Student: The target is a DUF7572 family protein from Mycolicibacterium, possibly a single domain of it: EFMAKATERTDVDLSGWAPGTRMFSTDDDQHFVVDADLEDYGHLRVVRRSTVILYCTETAGVTDLIPDFEFDPGTSHEEAVRLAGFTLGA

The starting nanobody, numbered sequentially like the target, is: EVQLVESGGGVVQPGRSLRLSCAASGFTFSTVSMHWVRQAPGKGLEWIGNIYISGSTEYNPSLKSLVTISRDDSTNTLYLQMNSLRAEDTAIYYCARYGYYRGPDGSLNPYFASWGKGTLVTVSS

Folding the sequences together gives this model.
């Protein structure tokens, strides 16, 4: 079975999302954001949450914040994309 | 409609084991983490643990040696195995899944968005 390729979007405004949120679009016209809290507080305390994927519109809009995928804390954006069943494109 | 239905509770003697089940419907069970929580009489919610889609588990450190969470994605069922039950384990046991809300900094903050009516476990001699 063919897996869709997901390519990161750097041209979409993500200012309403936390730093470190990244967005991807697939070659079959799906879109999703990946929120990963990779221990980058740089000092006293690291608060780590599940890495989540939410399907979104082409402008990063969502209708709710119920995650479509939830992965172990520390899962990178790239790993999450692959675990969700996509290949990463260039 | 999301539904979570716990079962398997009852009255058990101290030292015994009990397995609870949670039947899930109305969402894609296999792609999200699932949680067990409990509430003892007159107390707040106590998180027991969760299981990720990978099968990896996390537990409340105070309960880690006594509980095991498993899932069966083919039947959309979550399980909680409890061993060596004590009187302080008397509680209503709930399965739950996270929803999120957006914090002021845009971060996603979890809360229990869906949970069932619970199943009562009474540990009594």
């Amino acid at each position: 079975e063919f897996m869709a390729k997901a390519t990161e979007r750097t041209d979409v405004d993500l200012s309403g999302w936390a730093p470190g949120t990244r967005m991807f679009s697939t070659d079959d016209d799906q879109h999703f954001v990946v929120d990963a809290d990779l221990e980058d507080y740089g000092h006293l305390r690291v608060v780590r949450r599940s890495t989540v994927i939410l399907y979104c519109t082409e402008t990063a809009g969502v209708t709710d914040l119920i995650p479509d995928f939830e992965f172990d804390p520390g899962t990178s954006h790239e790993e999450a994309v692959r675990l969700a069943g996509f290949t990463l494109g260039a | 409609e999301v539904q979570l239905v716990e079962s398997g509770g009852g009255v058990v003697q101290p030292g015994r084991s009990l397995r609870l089940s949670c039947a899930a419907s109305g969402f894609t069970f296999s792609t999200v983490s699932m949680h067990w929580v409990r509430q003892a009489p007159g107390k707040g919610l106590e998180w027991i643990g969760n299981i990720y889609i990978s099968g990896s588990t996390e537990y409340n450190p105070s309960l880690k040696s006594l509980v095991t969470i498993s899932r069966d994605d083919s039947t959309n069922t979550l399980y909680l195995q409890m061993n060596s039950l004590r009187a302080e384990d008397t509680a209503i046991y709930y399965c739950a899944r996270y929803g999120y809300y957006r914090g002021p900094d845009g971060s996603l903050n979890p809360y229990f968005a869906s949970w069932g009516k619970g199943t009562l476990v009474t540990v009594s001699s």

Tutor: The structures and binding effects here may be plausible, but all are computed rather than measured.

Student: What does L108D in the binder's CDR3 do?

Tutor: It is predicted to diminish binding. Leu108 rests against the target's Trp17, Asp35 and Leu65, and its backbone hydrogen-bonds to target Arg49. The mutant cannot be placed reliably, so the reason is an inference: aspartate gives up hydrophobic contact and brings a negative charge close to Asp35.

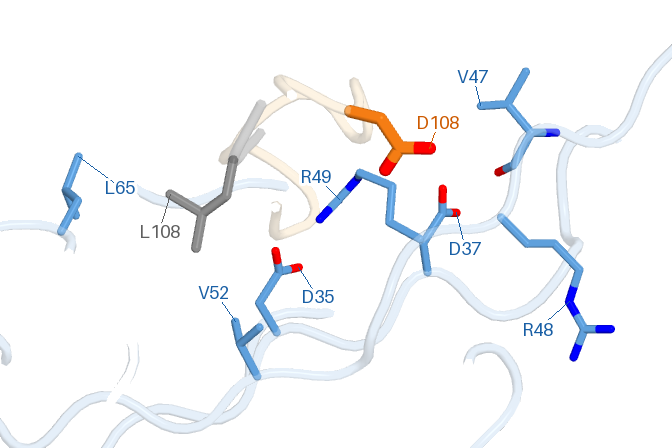
L108D laid onto the earlier design's pose, with the old side chain gray, the new one orange and target residues, including Asp35, Arg49 and Leu65, blue. Dashes in these pictures mark polar contacts in a single prediction; some don't hold up in repeat predictions, and the text doesn't count them.

Student: And S54E, in CDR2?

Tutor: This substitution is also predicted to diminish binding. Ser54 hydrogen-bonds to the target's Asp72, whereas the glutamate mutant has no dependable pose. A small hydroxyl suits a carboxylate partner, and a longer acidic side chain would probably repel it.

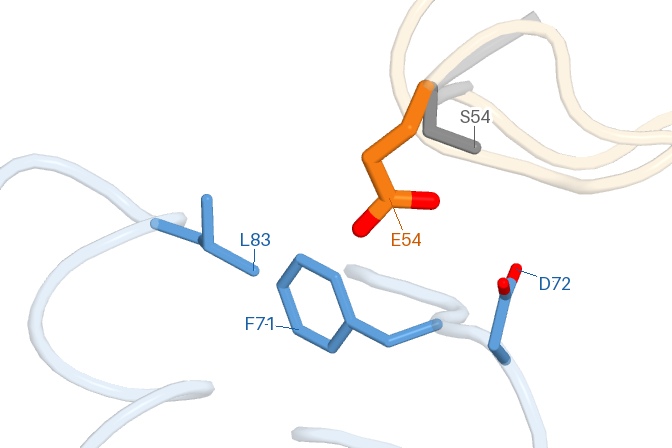
S54E beside target Phe71 and Asp72.

Student: What about its neighbor, with I53V?

Tutor: Predicted binding is about the same, and the starting design remains the running best. Both isoleucine and valine lie against the target's Phe71. The smaller branched side chain apparently still reaches the ring, so the extra carbon adds little.

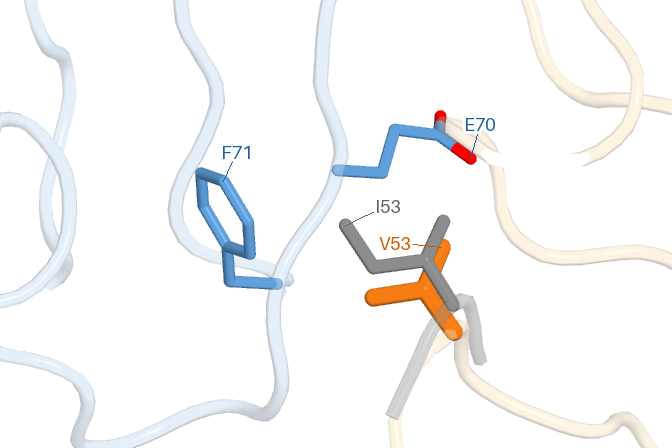
I53V with target Glu70 and Phe71.

Student: How does P110Q in CDR3 fare?

Tutor: It is predicted to diminish binding. Pro110 only grazes the target's Arg49, and the mutant's placement is uncertain, so contacts hardly explain this. Proline restricts the backbone and may help hold the loop in shape.

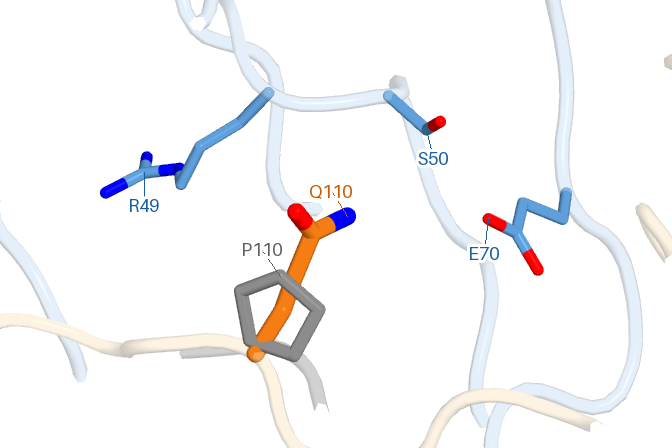
P110Q near target Arg49, Ser50 and Glu70.

Student: What happens with Y100A, in the same loop?

Tutor: The prediction is diminished binding. Tyr100 packs against the target's Val52 and Pro67, hydrogen-bonds to its Glu70, and both touches its Leu65 and pairs with that residue's backbone. No trustworthy pose emerges with alanine, plausibly because a methyl group replaces neither the ring's surface nor the hydroxyl.

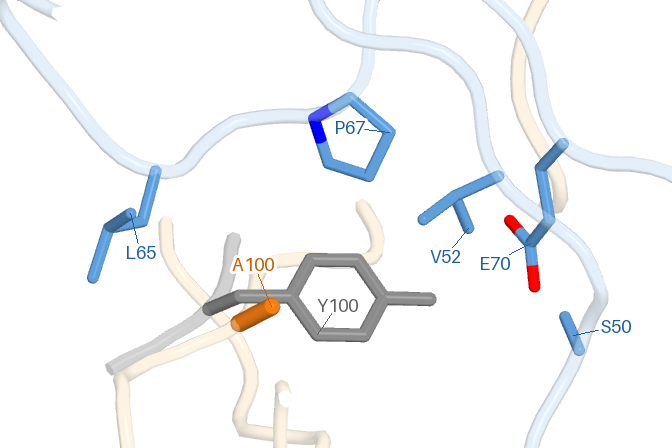
Y100A among target Val52, Leu65, Pro67 and Glu70.

Student: Back at position 108, what does L108Y do?

Tutor: Tyrosine is predicted to diminish binding, as aspartate is. Leucine fits against the target's Trp17, Asp35 and Leu65, while this mutant has no clear docking position. Charge cannot explain both results, so the site seems to prefer a nonpolar side chain of moderate size.

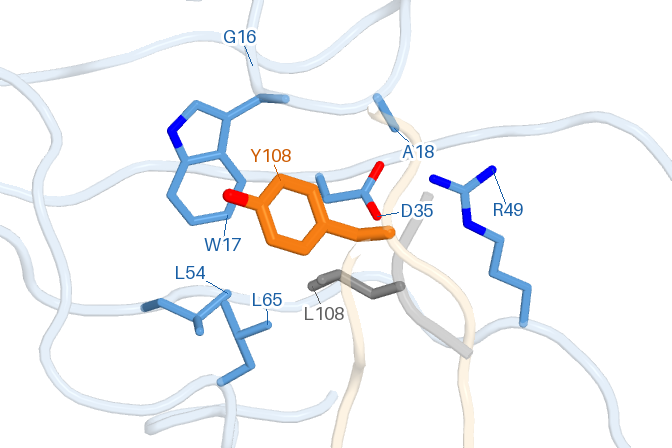
L108Y with target Trp17, Asp35, Arg49 and Leu65.

Student: And Y52E, in CDR2?

Tutor: It is predicted to diminish binding. The binder's Tyr52 lies across the target's Phe71, Asp72 and Pro73. The mutant's contacts cannot be assigned with confidence, but glutamate removes the broad ring and would put another acid near Asp72.

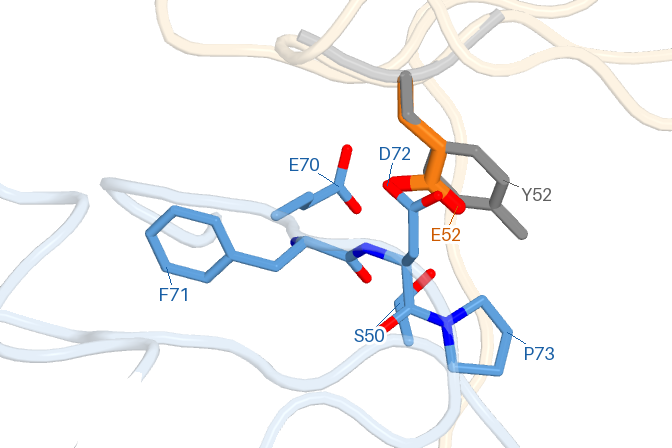
Y52E laid onto the earlier design's pose, beside target Phe71, Asp72 and Pro73.

Student: What about R97L, at the base of CDR3?

Tutor: Binding is predicted to diminish. Arg97 only brushes the target's Ile66 in this design, and the leucine mutant lacks a reliable pose, so the contacts leave the cause open. Arginine here often supports the CDR3 loop, which may be its role.

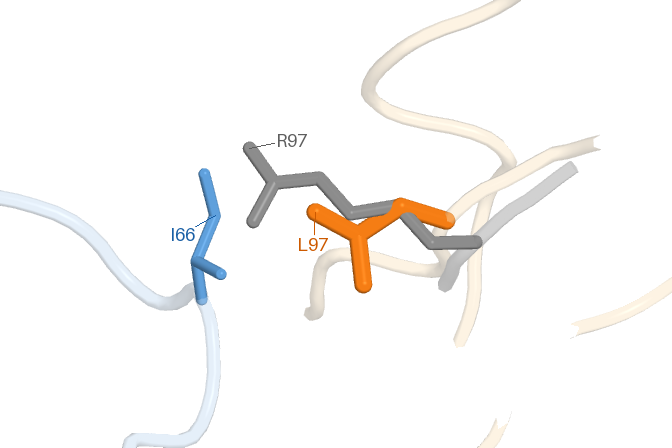
R97L near target Ile66.

Student: How does S56I in CDR2 compare?

Tutor: It leaves predicted binding essentially unchanged and is not carried forward. Ser56 hydrogen-bonds to the target's Asp72, which isoleucine scarcely reaches. That bond looks dispensable, perhaps because the binder's Ser54 offers Asp72 another partner.

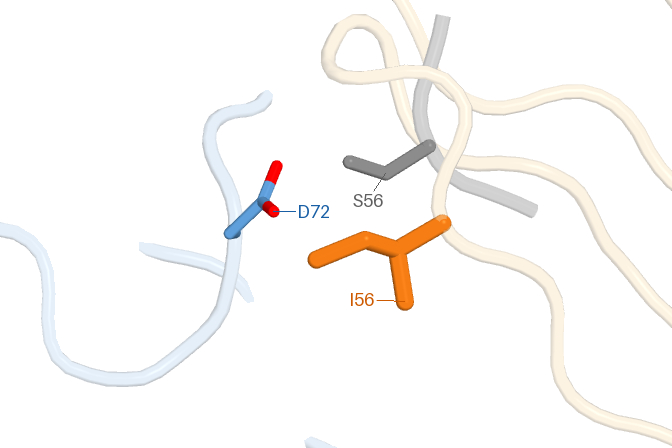
S56I next to target Asp72.

Student: What does R102P do in CDR3?

Tutor: Proline is predicted to diminish binding. Arg102 leans on the target's Trp17 and Leu65 and hydrogen-bonds to the backbone of its Gly16. The mutant's pose is unresolved, but proline lacks arginine's reach and hydrogen-bond donors, and could also distort the loop.

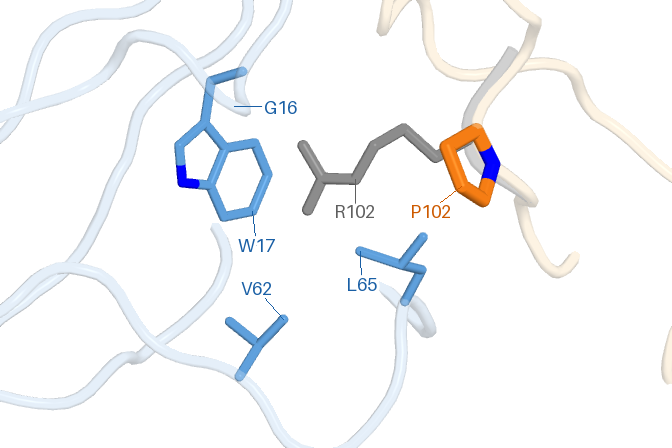
R102P with target Gly16, Trp17 and Leu65.

Student: Returning to binder position 52, what about Y52L?

Tutor: That is predicted to diminish binding too. The tyrosine's packing along target Phe71, Asp72 and Pro73 gives way to an uncertain arrangement. Since leucine is uncharged, losing the ring may matter in itself, whatever repulsion glutamate adds.

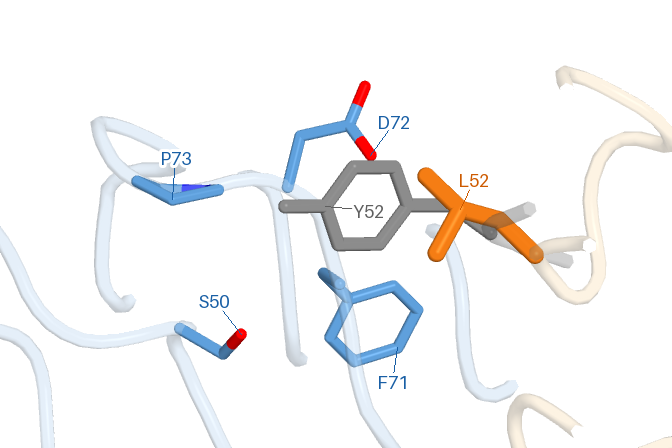
Y52L beside target Phe71, Asp72 and Pro73.

Student: And Y52K?

Tutor: Again the substitution is predicted to diminish binding, so the starting design is still the running best. Lysine could in principle pair with the target's Asp72, but no convincing pose supports that. Acidic, aliphatic and basic replacements all fall short, suggesting that this patch favors a flat aromatic surface.

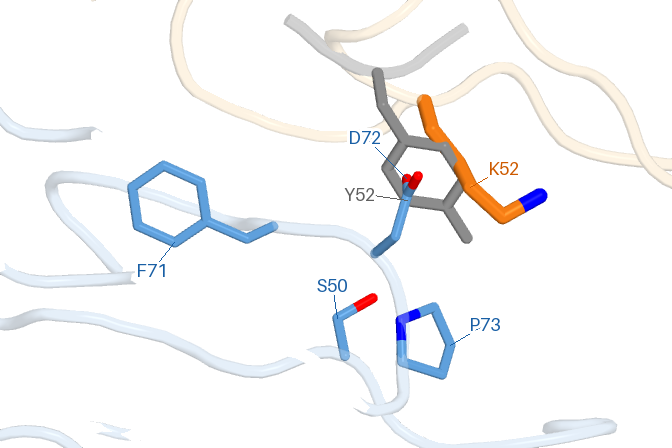
Y52K with target Phe71, Asp72 and Pro73.

Student: What happens with T31R, in CDR1?

Tutor: It is predicted to boost binding, and this mutant becomes the running best. Thr31 packs against the target's Phe69, pairs backbone to backbone with its Glu70, and hydrogen-bonds to the backbone of its Asp68. Arg31 keeps the Phe69 and Glu70 contacts but loses the Asp68 bond, so the contacts do not explain the gain. A positive charge may suit this acidic strand, although no salt bridge appears.

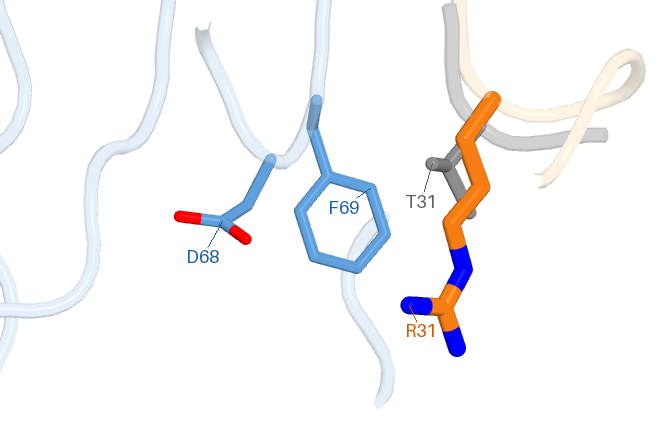
T31R beside target Asp68 and Phe69.

Student: With Arg31 in place, what does R102Y do?

Tutor: It is predicted to diminish binding sharply. In the running best, Arg102 rests on the target's Trp17, while the tyrosine mutant cannot be positioned with any assurance. Together with the proline result, this suggests a need for a long, flexible, positive side chain against the tryptophan ring.

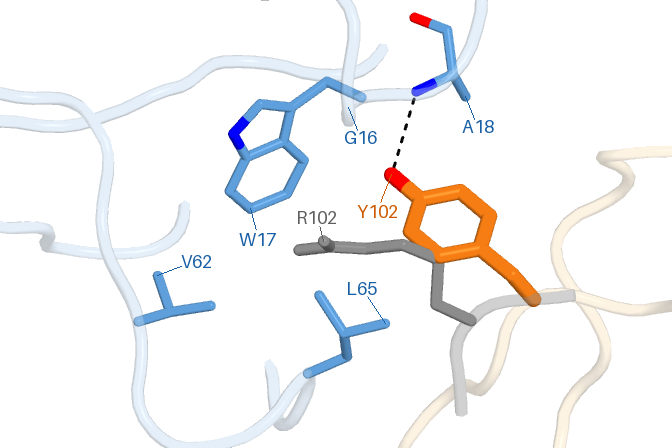
R102Y near target Gly16, Trp17 and Leu65.

Student: How about V32I, in CDR1?

Tutor: This one is predicted to boost binding, and it joins T31R in the running best. Val32 makes only glancing contact with the target's Pro67 and Glu70, whereas Ile32 packs against its Phe69 and Glu70. Elsewhere, binder Ser33 gains packing with target Glu70, and binder Arg102 with target Leu65. The added carbon probably fills a little space beside the strand.

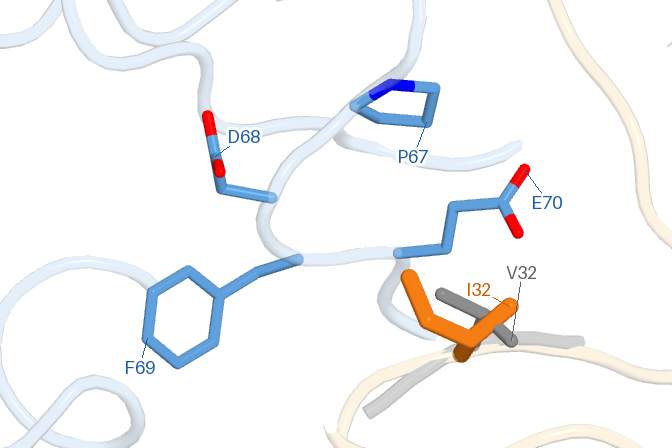
V32I along target Pro67, Asp68, Phe69 and Glu70.

Student: What does R31I do next door?

Tutor: Binding is predicted to diminish greatly, so Arg31 stays. Arginine contacts the target's Phe69 and shares a backbone hydrogen bond with its Glu70, but isoleucine yields no credible pose. Like threonine, it is short, uncharged and branched near the backbone, so arginine's advantage could lie in reach, charge or both.

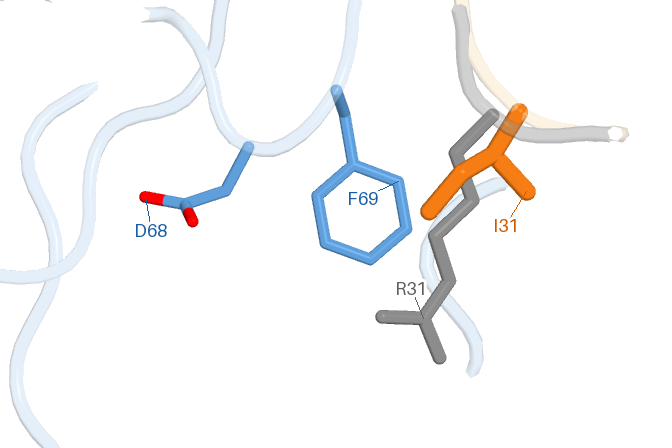
R31I with target Asp68 and Phe69.

Student: And S107Y, in CDR3?

Tutor: It is predicted to boost binding and is carried forward with T31R and V32I. Ser107 hardly meets the target's Ala18, while Tyr107 covers both Ala18 and Pro19. Aromatic rings sit well against proline, which plausibly explains the gain. Binder Leu108 also regains its backbone hydrogen bond to target Arg49, though binder Arg102 loses its packing against target Leu65.

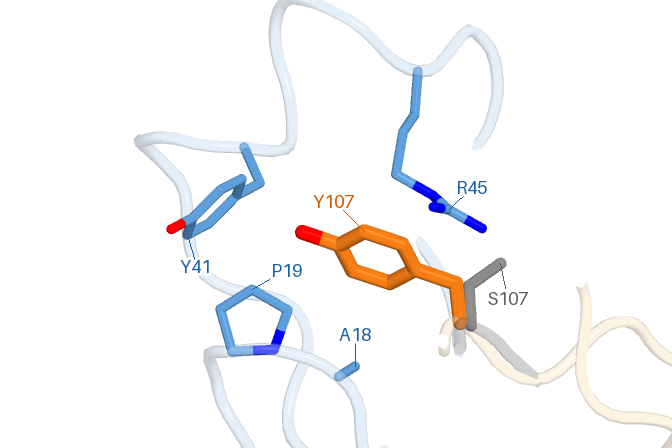
S107Y with target Ala18, Pro19 and Tyr41.

Student: What about Y100R on that background?

Tutor: It is predicted to diminish binding strongly, and the running best stands. Arg100 keeps the backbone bond to the target's Leu65 and packs against that residue, hydrogen-bonds to its Ser50 and forms a salt bridge with its Glu70. However, the tyrosine's packing against target Val52 and Pro67 disappears.

Elsewhere, binder Ser33 trades its backbone hydrogen bond to target Glu70 for a side-chain one, binder Leu108 gains target Trp17 but loses the Arg49 bond, and binder Ala113 meets target Ile66. Since alanine also does poorly at position 100, the ring's fit seems to be worth more than these new contacts.

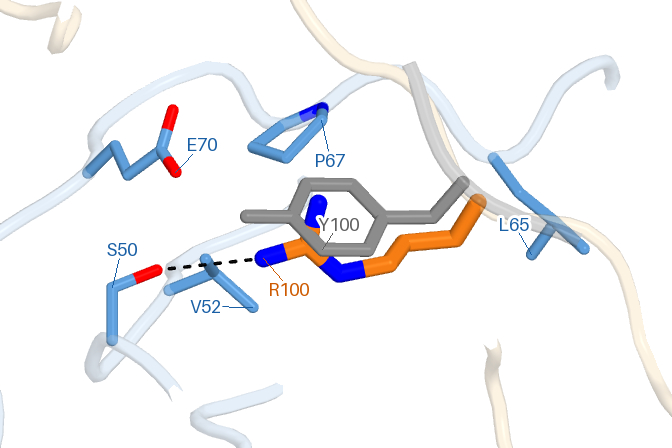
Y100R among target Ser50, Val52, Leu65, Pro67 and Glu70.

Student: How does Y111W in CDR3 fare?

Tutor: Tryptophan is predicted to diminish binding substantially and is not kept. Tyr111 just skims the target's Ile66, and Trp111 makes no consistent target contact. So small a contact does not explain so large a loss, though the bulkier ring might disturb the loop's own packing.

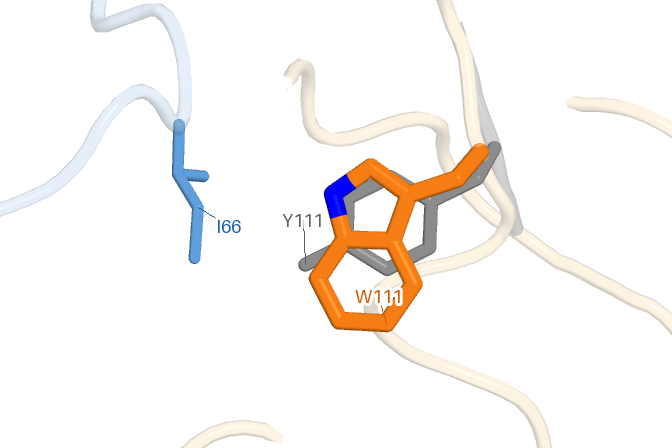
Y111W near target Ile66.

Student: Which design is best overall?

Tutor: The T31R/V32I/S107Y mutant. Together these substitutions are predicted to boost binding greatly over the start, with moderate confidence in the modelled interface. Its sequence is: EVQLVESGGGVVQPGRSLRLSCAASGFTFSRISMHWVRQAPGKGLEWIGNIYISGSTEYNPSLKSLVTISRDDSTNTLYLQMNSLRAEDTAIYYCARYGYYRGPDGYLNPYFASWGKGTLVTVSS

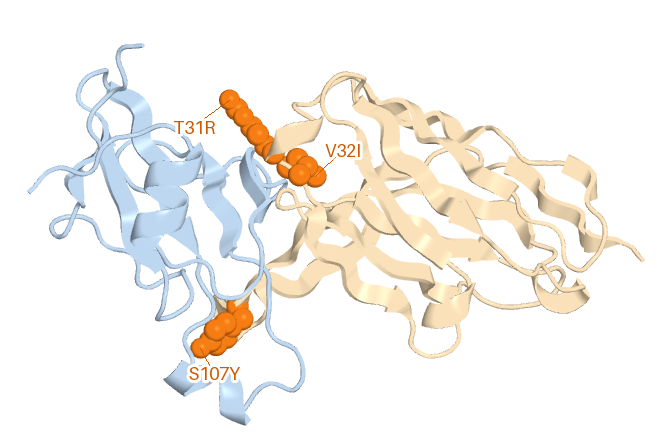
The whole final complex, with the target pale blue, the binder pale orange and the T31R/V32I/S107Y side chains as orange spheres.

Student: So what does this target want from a binder?

Tutor: The predictions favor close packing and hydrogen bonding along the target's Pro67 to Pro73. In CDR1, that means a long, positive Arg31 and a space-filling Ile32 against target Phe69, with the backbones of Arg31 and Ser33 bonded to target Glu70. In CDR2, they favor an aromatic Tyr52 over target Pro73, isoleucine or valine at 53 against target Phe71, and a small, polar Ser54 for target Asp72. Position 56 accepts serine or isoleucine.

In CDR3, they favor Tyr100 against the target's Val52, Pro67 and Glu70, Arg102 on its Trp17, an aromatic Tyr107 over its Ala18 and Pro19, and a medium-sized, nonpolar Leu108 beside its Asp35 and Leu65. Binder Arg97 and Gly106 add hydrogen bonds to the target backbone at Pro67 and Ala18, respectively.

The predictions argue against placing acids near the target's Asp35 or Asp72, removing the binder's rings at 52 or 100, even for a salt bridge, and putting a bulky ring at 108. They also favor keeping Arg97, Pro110 and Tyr111, which may matter more for the loop's shape than their light contacts suggest.